Fitting a Minibinder to a Bacterial DUF2442 Protein

The surface of the bacterial DUF2442 domain-containing protein covered here consisted largely of loops, bordered by short helices and strands. It mixed nonpolar side chains with glycines, prolines and several charged groups. The binder was a helical protein of 69 residues.

Target sequence: MRLVRIREARPLNDYRVQLTLTDGRVVERDLVPLLAGPVFEEIRNDEARFREMRVEGGTLVWPTGADLCPDVLIWGGLPPSDAASDAA

Starting binder sequence: NPISEYEFEELMREVYRALQRKDYGEIRRLARRYLSESDVDELMAFYRRNGGKPALALNELRHLIRRSQ

The predicted pose of the binder on its target:
């Protein structure tokens, strides 16, 4: 039972973000490919809006109500199938 | 009906695997656990319109579920 989630997020330039994970890892992600659809329209068109991200419930949430799936942010999809170890 | 975080994680895993297999019937069946038929149609339209990318479909599924609560 190891749910890896977002503990902290620091917005960077060009719609990138530095994520500190609950397992201690620090990773950087390009969010441009993920900001699709009407819910993200304001965010992808305005870096000031992008920077208003907060961590809630272990993932990224914006004041517009948009959020992202934490597993997509952390793993690009599914988490590793082994619950007892990391798949680095 | 509110979805627990555990149920949500299980759903994401199942849907992602079904997307990998292009098993659209299974995707619809899984999404229908929590979404109306019209919301499932919206999910699948979004998926196709945005290049058939599993990661984007998962984010949209998450949005639709949160909206329905």
């Amino acid at each position: 039972m190891r749910l890896v989630r977002i503990r902290e997020a620091r917005p960077l330039n060009d719609y990138r973000v530095q994520l500190t994970l609950t397992d201690g890892r620090v990773v950087e992600r390009d969010l441009v490919p993920l900001l699709a659809g009407p819910v993200f329209e304001e965010i992808r068109n305005d870096e000031a809006r992008f920077r208003e991200m907060r961590v809630e419930g272990g993932t990224l949430v914006w004041p517009t109500g948009a959020d992202l799936c934490p597993d997509v942010l952390i793993w690009g999809g599914l988490p590793p199938s082994d619950a007892a170890s990391d798949a680095a | 009906n509110p979805i627990s975080e555990y149920e949500f994680e299980e759903l994401m895993r199942e849907v992602y695997r079904a997307l990998q297999r292009k098993d659209y019937g299974e995707i619809r069946r899984l999404a229908r656990r929590y979404l109306s038929e019209s919301d499932v149609d919206e999910l699948m339209a979004f998926y196709r319109r945005n290049g058939g990318k599993p990661a984007l479909a998962l984010n949209e599924l998450r949005h639709l579920i949160r909206r329905s609560q």

Every judgment of binding came from a predicted interface, so structures and outcomes alike were computed rather than measured. A script made each candidate by changing the template, meaning the best design so far. The starting template had no reliable placement on the target, so none of its residues could be assigned contacts.

The first candidate combined Glu9Phe + Asn59Ile + His63Met + Arg66Leu, replacing polar residues in binder helices 1 and 4 with nonpolar ones. Compared with the template, it showed a loss of predicted affinity and was dropped. The added hydrophobic surface produced no convincing binding mode.

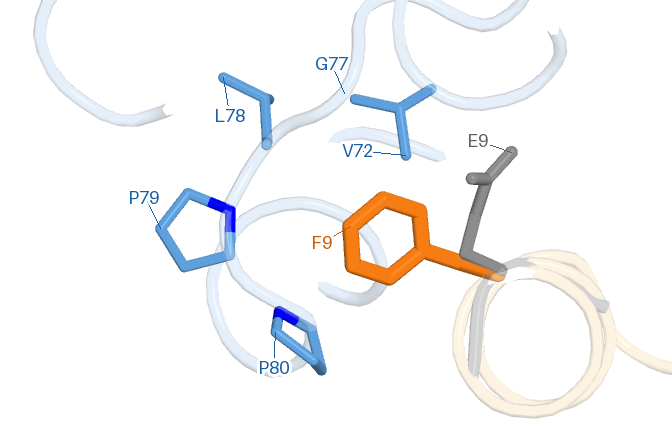
Glu9Phe is shown near target Val72, Gly77, Leu78, Pro79 and Pro80, with the old binder laid onto the new pose, the old side chain gray, the new one orange and target residues blue. Here and below, any dashes link polar atoms that lie close in one sampled model; the text goes by what most predictions agree on, which may be fewer bonds.

Arg62Lys exchanged one long, positive side chain for another in helix 4. In this variant, predicted recognition of the target was poorer, and the template was retained. The placement remained uncertain, leaving no contacts to explain the loss.

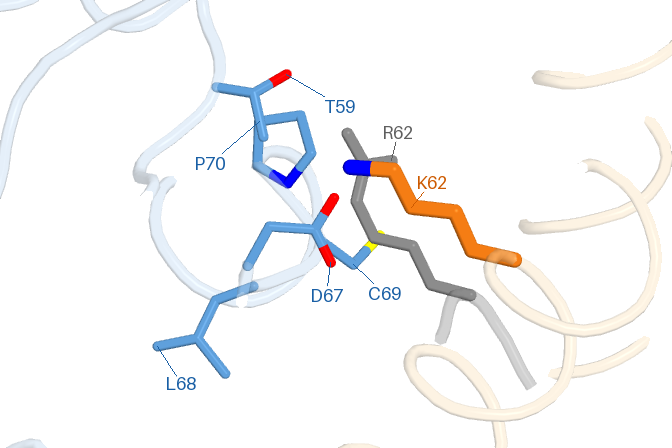
Arg62Lys is shown with target Thr59, Asp67, Leu68, Cys69 and Pro70.

Glu9Lys + Tyr16Leu + His63Ile + Arg66Met reversed a charge and removed an aromatic ring in helix 1, while making helix 4 more hydrophobic. Taken as a whole, the candidate was expected to bind less tightly than the template and was set aside. It had no dependable pose, and no single change could be blamed.

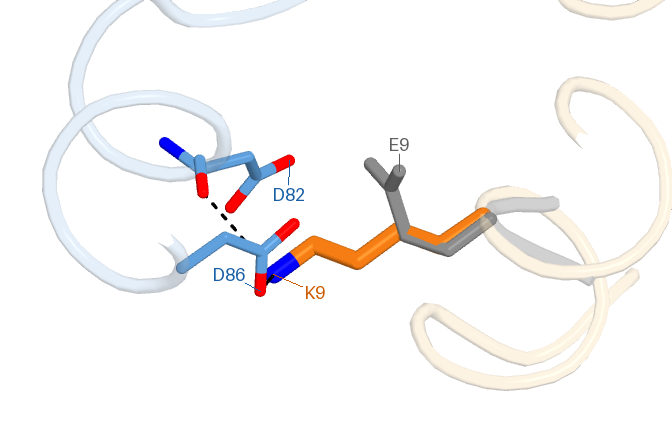
Glu9Lys is shown with target Asp82 and Asp86, with the old binder laid onto the new pose.

Asn50Val replaced an amide in helix 3 with a branched, nonpolar side chain. It was a predicted setback and was not kept. Valine's modest helix-forming tendency may have mattered, but there was no trustworthy interface to inspect.

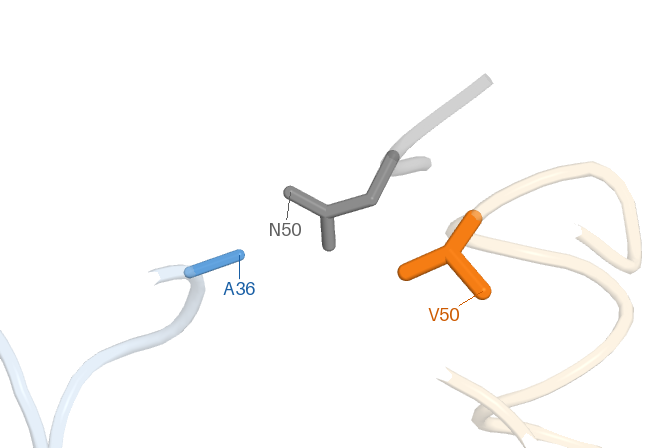
Asn50Val is shown beside target Ala36.

Arg66Tyr traded a positive charge in helix 4 for an aromatic ring. Relative to the template, the binder lost computed affinity, so Arg66 stayed. Its position on the target was still unresolved.

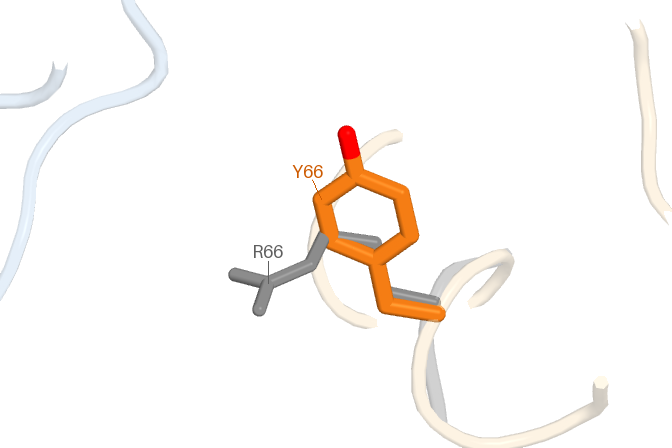
Arg66Tyr is shown with the old binder laid onto the new pose and no target residue near enough to draw.

Phe46Val + Arg66His shortened side chains in helices 3 and 4. Modelled recognition was poorer, and both changes were discarded. No reliable contacts emerged to suggest a cause.

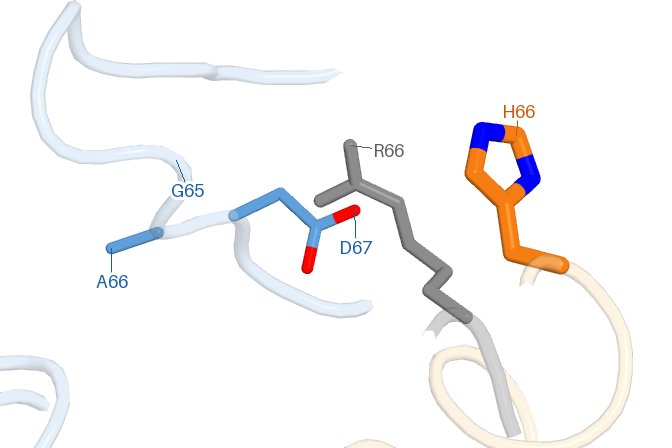
Arg66His is shown with target Gly65, Ala66 and Asp67.

Tyr16Ser + Phe46Asp + Leu56Phe + Arg62Gln removed rings from helices 1 and 3, while helix 4 gained a ring and lost a charge. This candidate was expected to hold the target less tightly than the template, which remained in place. With the pose undefined, the reason was unclear.

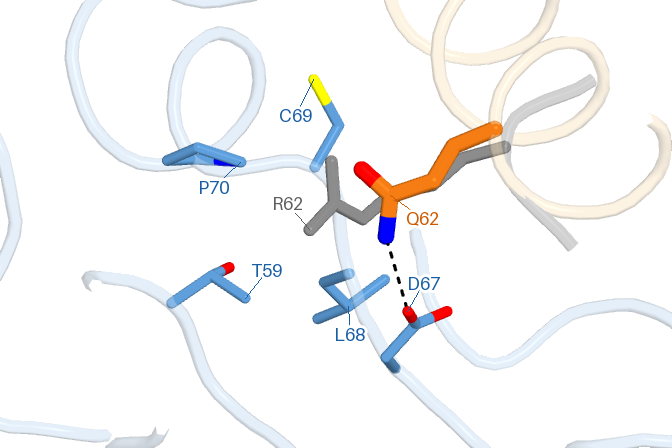
Arg62Gln is shown with target Thr59, Asp67, Leu68, Cys69 and Pro70.

Arg62His put a compact, mostly neutral ring in place of the flexible arginine in helix 4. It was a large predicted improvement and became the template. The binder now took a well-defined position, with His62 resting against target Cys69 and Pro70. A flat imidazole ring can fit closely against proline, which suggested that shape mattered here. Lysine had offered no such ring, nor had glutamine, although the latter was tested only alongside other changes.

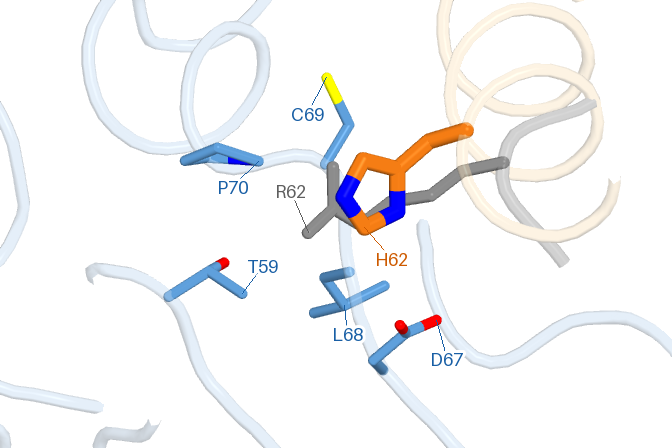
Arg62His is shown with target Thr59, Asp67, Leu68, Cys69 and Pro70.

Glu5Ile + Glu9Phe + Asn59Leu altered helices 1 and 4. Both glutamates had touched target Leu3, and Glu9 also lay against Trp75 and the similarly charged Asp71. Binder Asn59 had contacted target Leu68 and hydrogen-bonded to the backbone of Cys69. Against the template, the candidate showed a large loss of predicted affinity and was dropped. It no longer had a clear placement. Leucine resembles asparagine in size but cannot make its side-chain hydrogen bond, a plausible contributor to the loss.

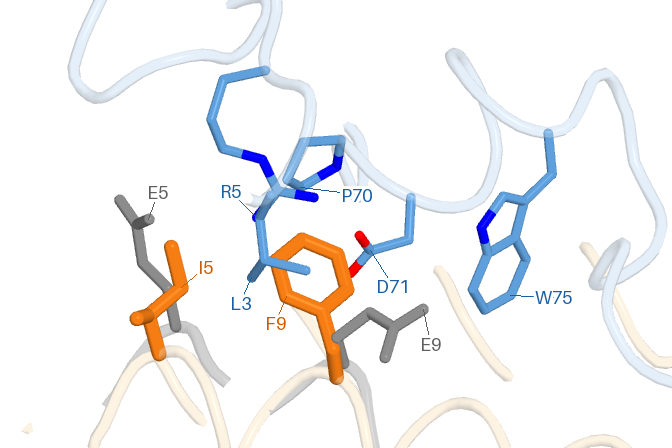
Glu9Phe and Glu5Ile are laid onto the earlier design's pose beside target Leu3, Arg5, Pro70, Asp71 and Trp75.

Glu9Asp + Val15Ala shortened two residues in helix 1. Glu9 had touched target Leu3, Asp71 and Trp75, whereas Val15 had no lasting target contact. Predicted recognition was better, and both changes entered the template. Asp9 kept the Leu3 contact and formed a salt bridge with target Arg5, though it remained near Asp71. Binder Phe46 reached target Gly37, and binder Leu58 replaced Met12 against target Cys69. The shorter acid may have positioned its charge more favorably, but its effect was not separated from that of Ala15.

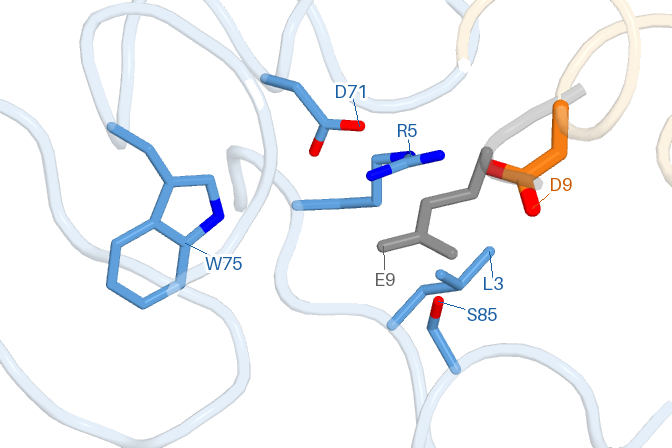
Glu9Asp is shown with target Leu3, Arg5, Asp71, Trp75 and Ser85.

Glu14Gln neutralized a helix 1 residue that had no consistent partner on the target. Taken alone, the change was predicted to weaken binding and was not adopted. Gln14 also lacked a partner, but the salt bridge between binder Arg66 and target Glu56 disappeared. Any effect was therefore probably indirect.

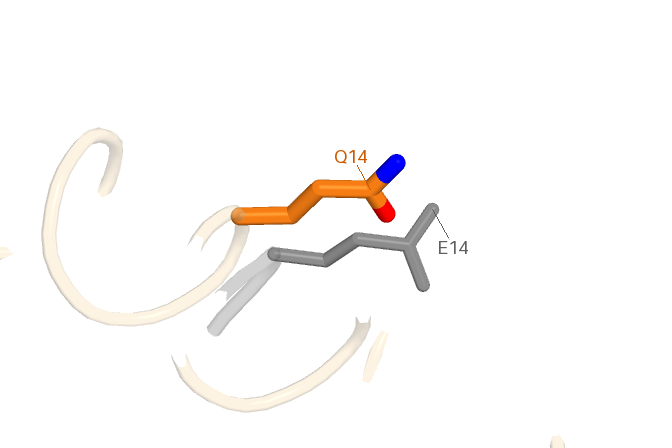
Glu14Gln is shown with no target residue close enough to draw.

Phe8Ala removed a bulky helix 1 ring that had made no sustained contact with the target. It was a computed improvement and was carried forward. Ala8 made no such contact either, while a hydrogen bond to target Asp67 passed from binder His62 to His63. The helices may have settled differently, but the contacts did not clearly explain the gain.

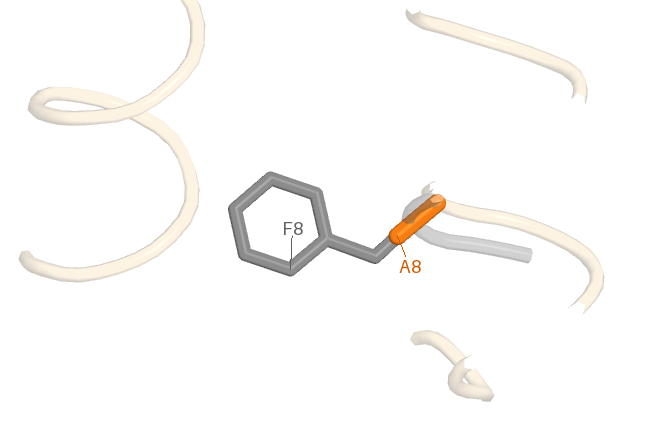
Phe8Ala is shown with no target residue in drawing range.

Lys22Arg + Glu26Arg + Tyr47Val changed a loop, helix 2 and helix 3, at positions without regular target contacts. Compared with the template, this binder gained predicted affinity and took its place. The new residues also stayed off the interface. A more positive binder might have suited the target's acidic groups, although no direct contact accounted for the result.

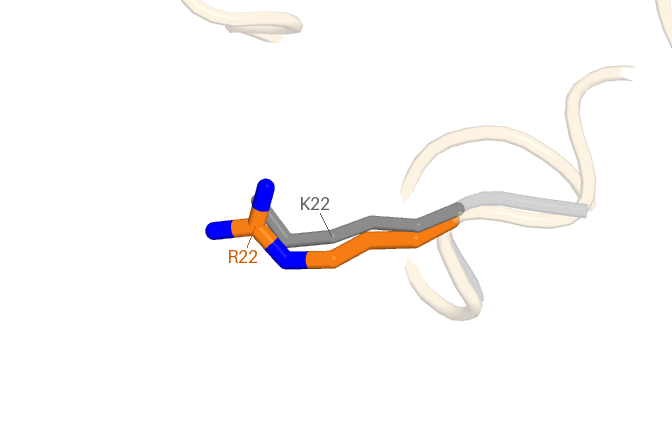
Lys22Arg is shown with no target residue near enough to include.

Glu5Arg + Arg13Pro + Arg17His changed the contacting face of helix 1. Glu5 had touched target Leu3, Arg13 had lain against Leu78 and Pro79, and Arg17 against Leu78. Modelled recognition was far poorer, and the candidate was discarded. None of the replacements held a contact, although binder Met12 regained target Cys69 and binder Asp9 moved clear of target Asp71. The long stems of the arginines had probably supplied useful nonpolar packing, and proline may also have distorted the helix.

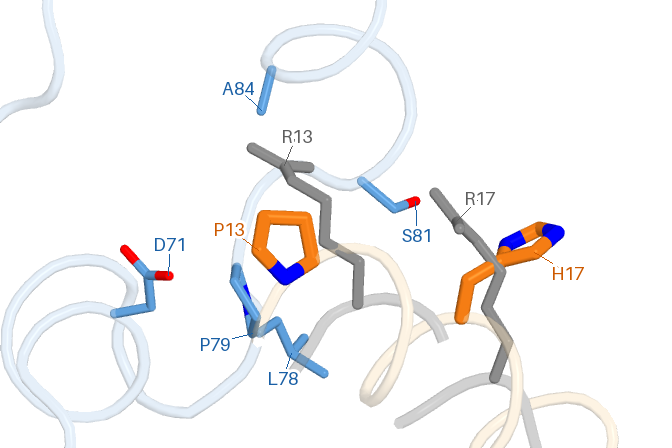
Arg13Pro and Arg17His are shown with target Asp71, Leu78, Pro79, Ser81 and Ala84.

Asp9Phe + Asn59His introduced rings into helices 1 and 4. In the template, Asp9 sat near the like charge of target Asp71, while Asn59 touched target Leu68 and Val72 and hydrogen-bonded to the Cys69 backbone. The variant was expected to bind far less tightly and was not kept. Its pose became uncertain, despite the removal of an apparent repulsion. Like Glu5Ile + Glu9Phe + Asn59Leu, it paired Phe9 with the loss of Asn59, so either the added bulk or the missing amide could have been responsible.

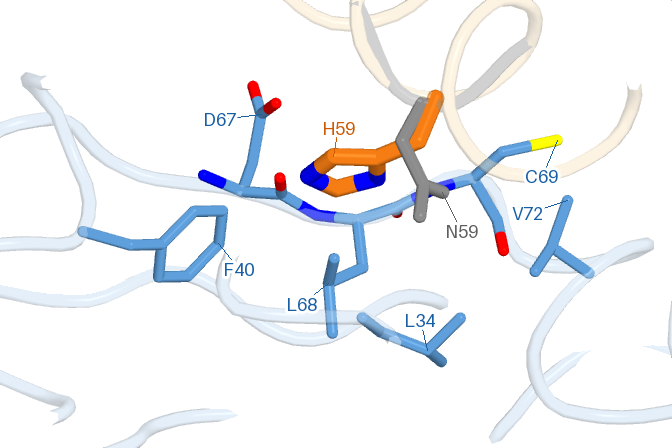
Asn59His is laid onto the earlier design's pose among target Leu34, Phe40, Asp67, Leu68, Cys69 and Val72.

Arg22Lys + His62Arg restored two starting residues. Arg22, in the loop, had no stable target contact, while His62 in helix 4 nestled against target Leu68, Cys69 and Pro70. The pair was a large predicted setback, and the template stood. The well-defined pose was lost. Because Arg62His alone had first established that pose, removal of the histidine was the likelier cause.

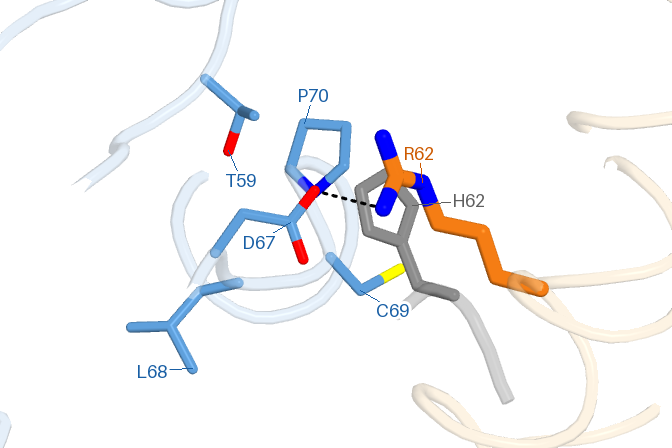
His62Arg is shown with target Thr59, Asp67, Leu68, Cys69 and Pro70.

Tyr16Ile + Arg17Glu replaced helix 1 neighbors that both touched target Leu78, with Tyr16 also covering Gly77. Relative to the template, computed affinity fell, and the changes were dropped. The binder shifted, bringing Ile16 against target Pro79 and leaving Glu17 without a partner. Binder Gln20 and Pro54 reached Leu78, and Gln20 hydrogen-bonded to the Pro79 backbone. Binder Asp9 moved away from target Asp71, but Arg13 lost target Leu78 and His62 lost target Leu68. The new contacts apparently did not repay the disturbed packing.

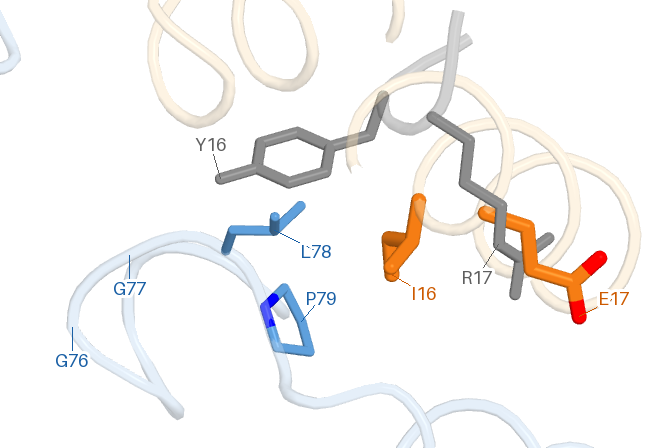
Tyr16Ile and Arg17Glu are shown with target Gly76, Gly77, Leu78 and Pro79.

Glu5Tyr + Arg13Leu + Phe46Ser altered helices 1 and 3. On the target, Glu5 had contacted Leu3, Arg13 had contacted Leu78 and Pro79, and Phe46 had contacted Ala36. Predicted recognition was far poorer, and the candidate was set aside. Tyr5 and Ser46 held no contacts, and Leu13 kept only Leu78. Binder Leu58 gained target Gly77, while His62 lost target Leu68. Thinner packing at several edges of the site probably contributed.

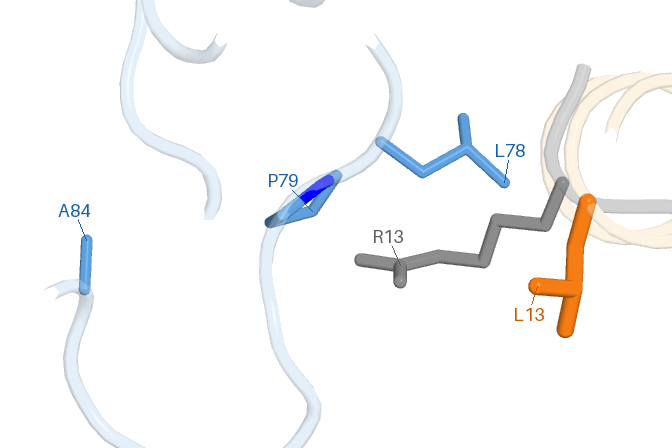
Arg13Leu is shown with target Leu78, Pro79 and Ala84.

Glu10Arg + Glu14Gln + Arg29Glu + Glu60Gln redistributed charge across helices 1, 2 and 4, at positions with no persistent target contacts. Taken together, the changes were predicted to tighten binding, and all entered the template. None of the new residues engaged the target, but binder His62 regained its hydrogen bond to target Asp67. The net charge again became more positive, which may have helped. Yet Glu14Gln alone had been unfavorable in an earlier template, so added positive charge was not a sufficient explanation.

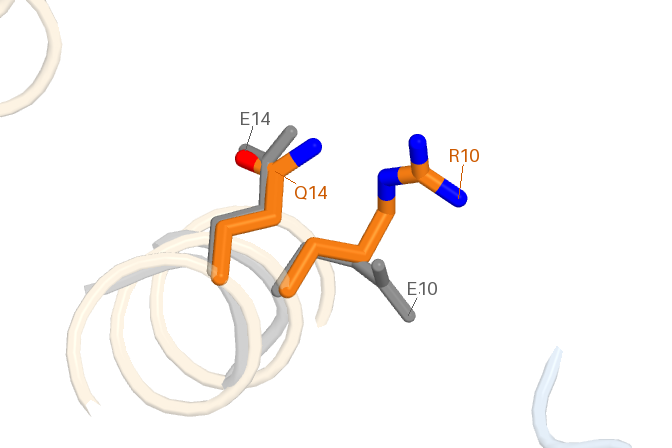
Glu10Arg and Glu14Gln are shown with no target residue close enough to draw.

That candidate was the best overall, with a well-defined modelled interface and far better predicted binding than the start. It carried Phe8Ala + Glu9Asp + Glu10Arg + Glu14Gln + Val15Ala + Lys22Arg + Glu26Arg + Arg29Glu + Tyr47Val + Glu60Gln + Arg62His.

Final binder sequence: NPISEYEADRLMRQAYRALQRRDYGRIRELARRYLSESDVDELMAFVRRNGGKPALALNQLHHLIRRSQ

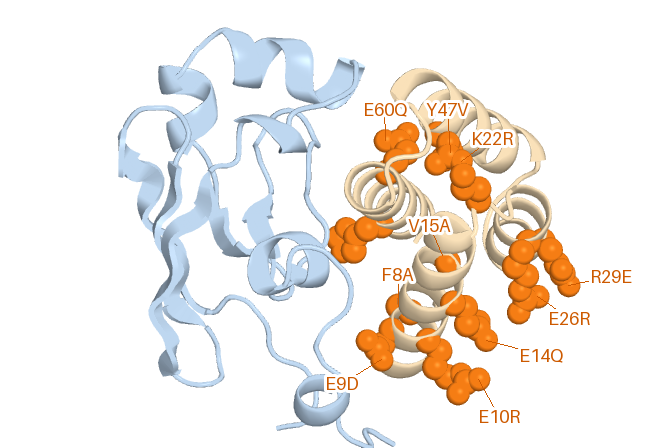
The whole final complex is shown with the target pale blue, the binder pale orange and side chains that differ from the start as orange spheres.

The predictions favored a binder that laid helix 4 along the target stretch from Asp67 to Val72. The clearest preference was histidine at binder position 62, fitted against target Leu68, Cys69 and Pro70 and hydrogen-bonded to Asp67. Nearby, the small amide of Asn59 bonded to the target backbone, His63 bonded to Asp67, and positive Arg66 paired with target Glu56 and Asp67. Nonpolar binder residues completed this patch, with Ala55 and Leu58 on target Val72, Leu56 on Leu34 and Ala36, and Phe46 on Ala36.

Along helix 1, the predictions favored acidic residues at positions 5 and 9, near target Leu3 and Arg5, with Glu5 holding the salt bridge in the final model. They also favored the long side chains of Arg13 and Arg17 and the ring of Tyr16 over the target loop from Gly77 to Pro79, although these helix 1 preferences rested on combined changes. They disfavored arginine or lysine at position 62, and combinations that paired Phe9 with loss of Asn59, put proline in helix 1, or removed the rings at positions 16 and 46. Changes away from the interface could raise or lower predicted affinity, and had to be judged in the template that carried them.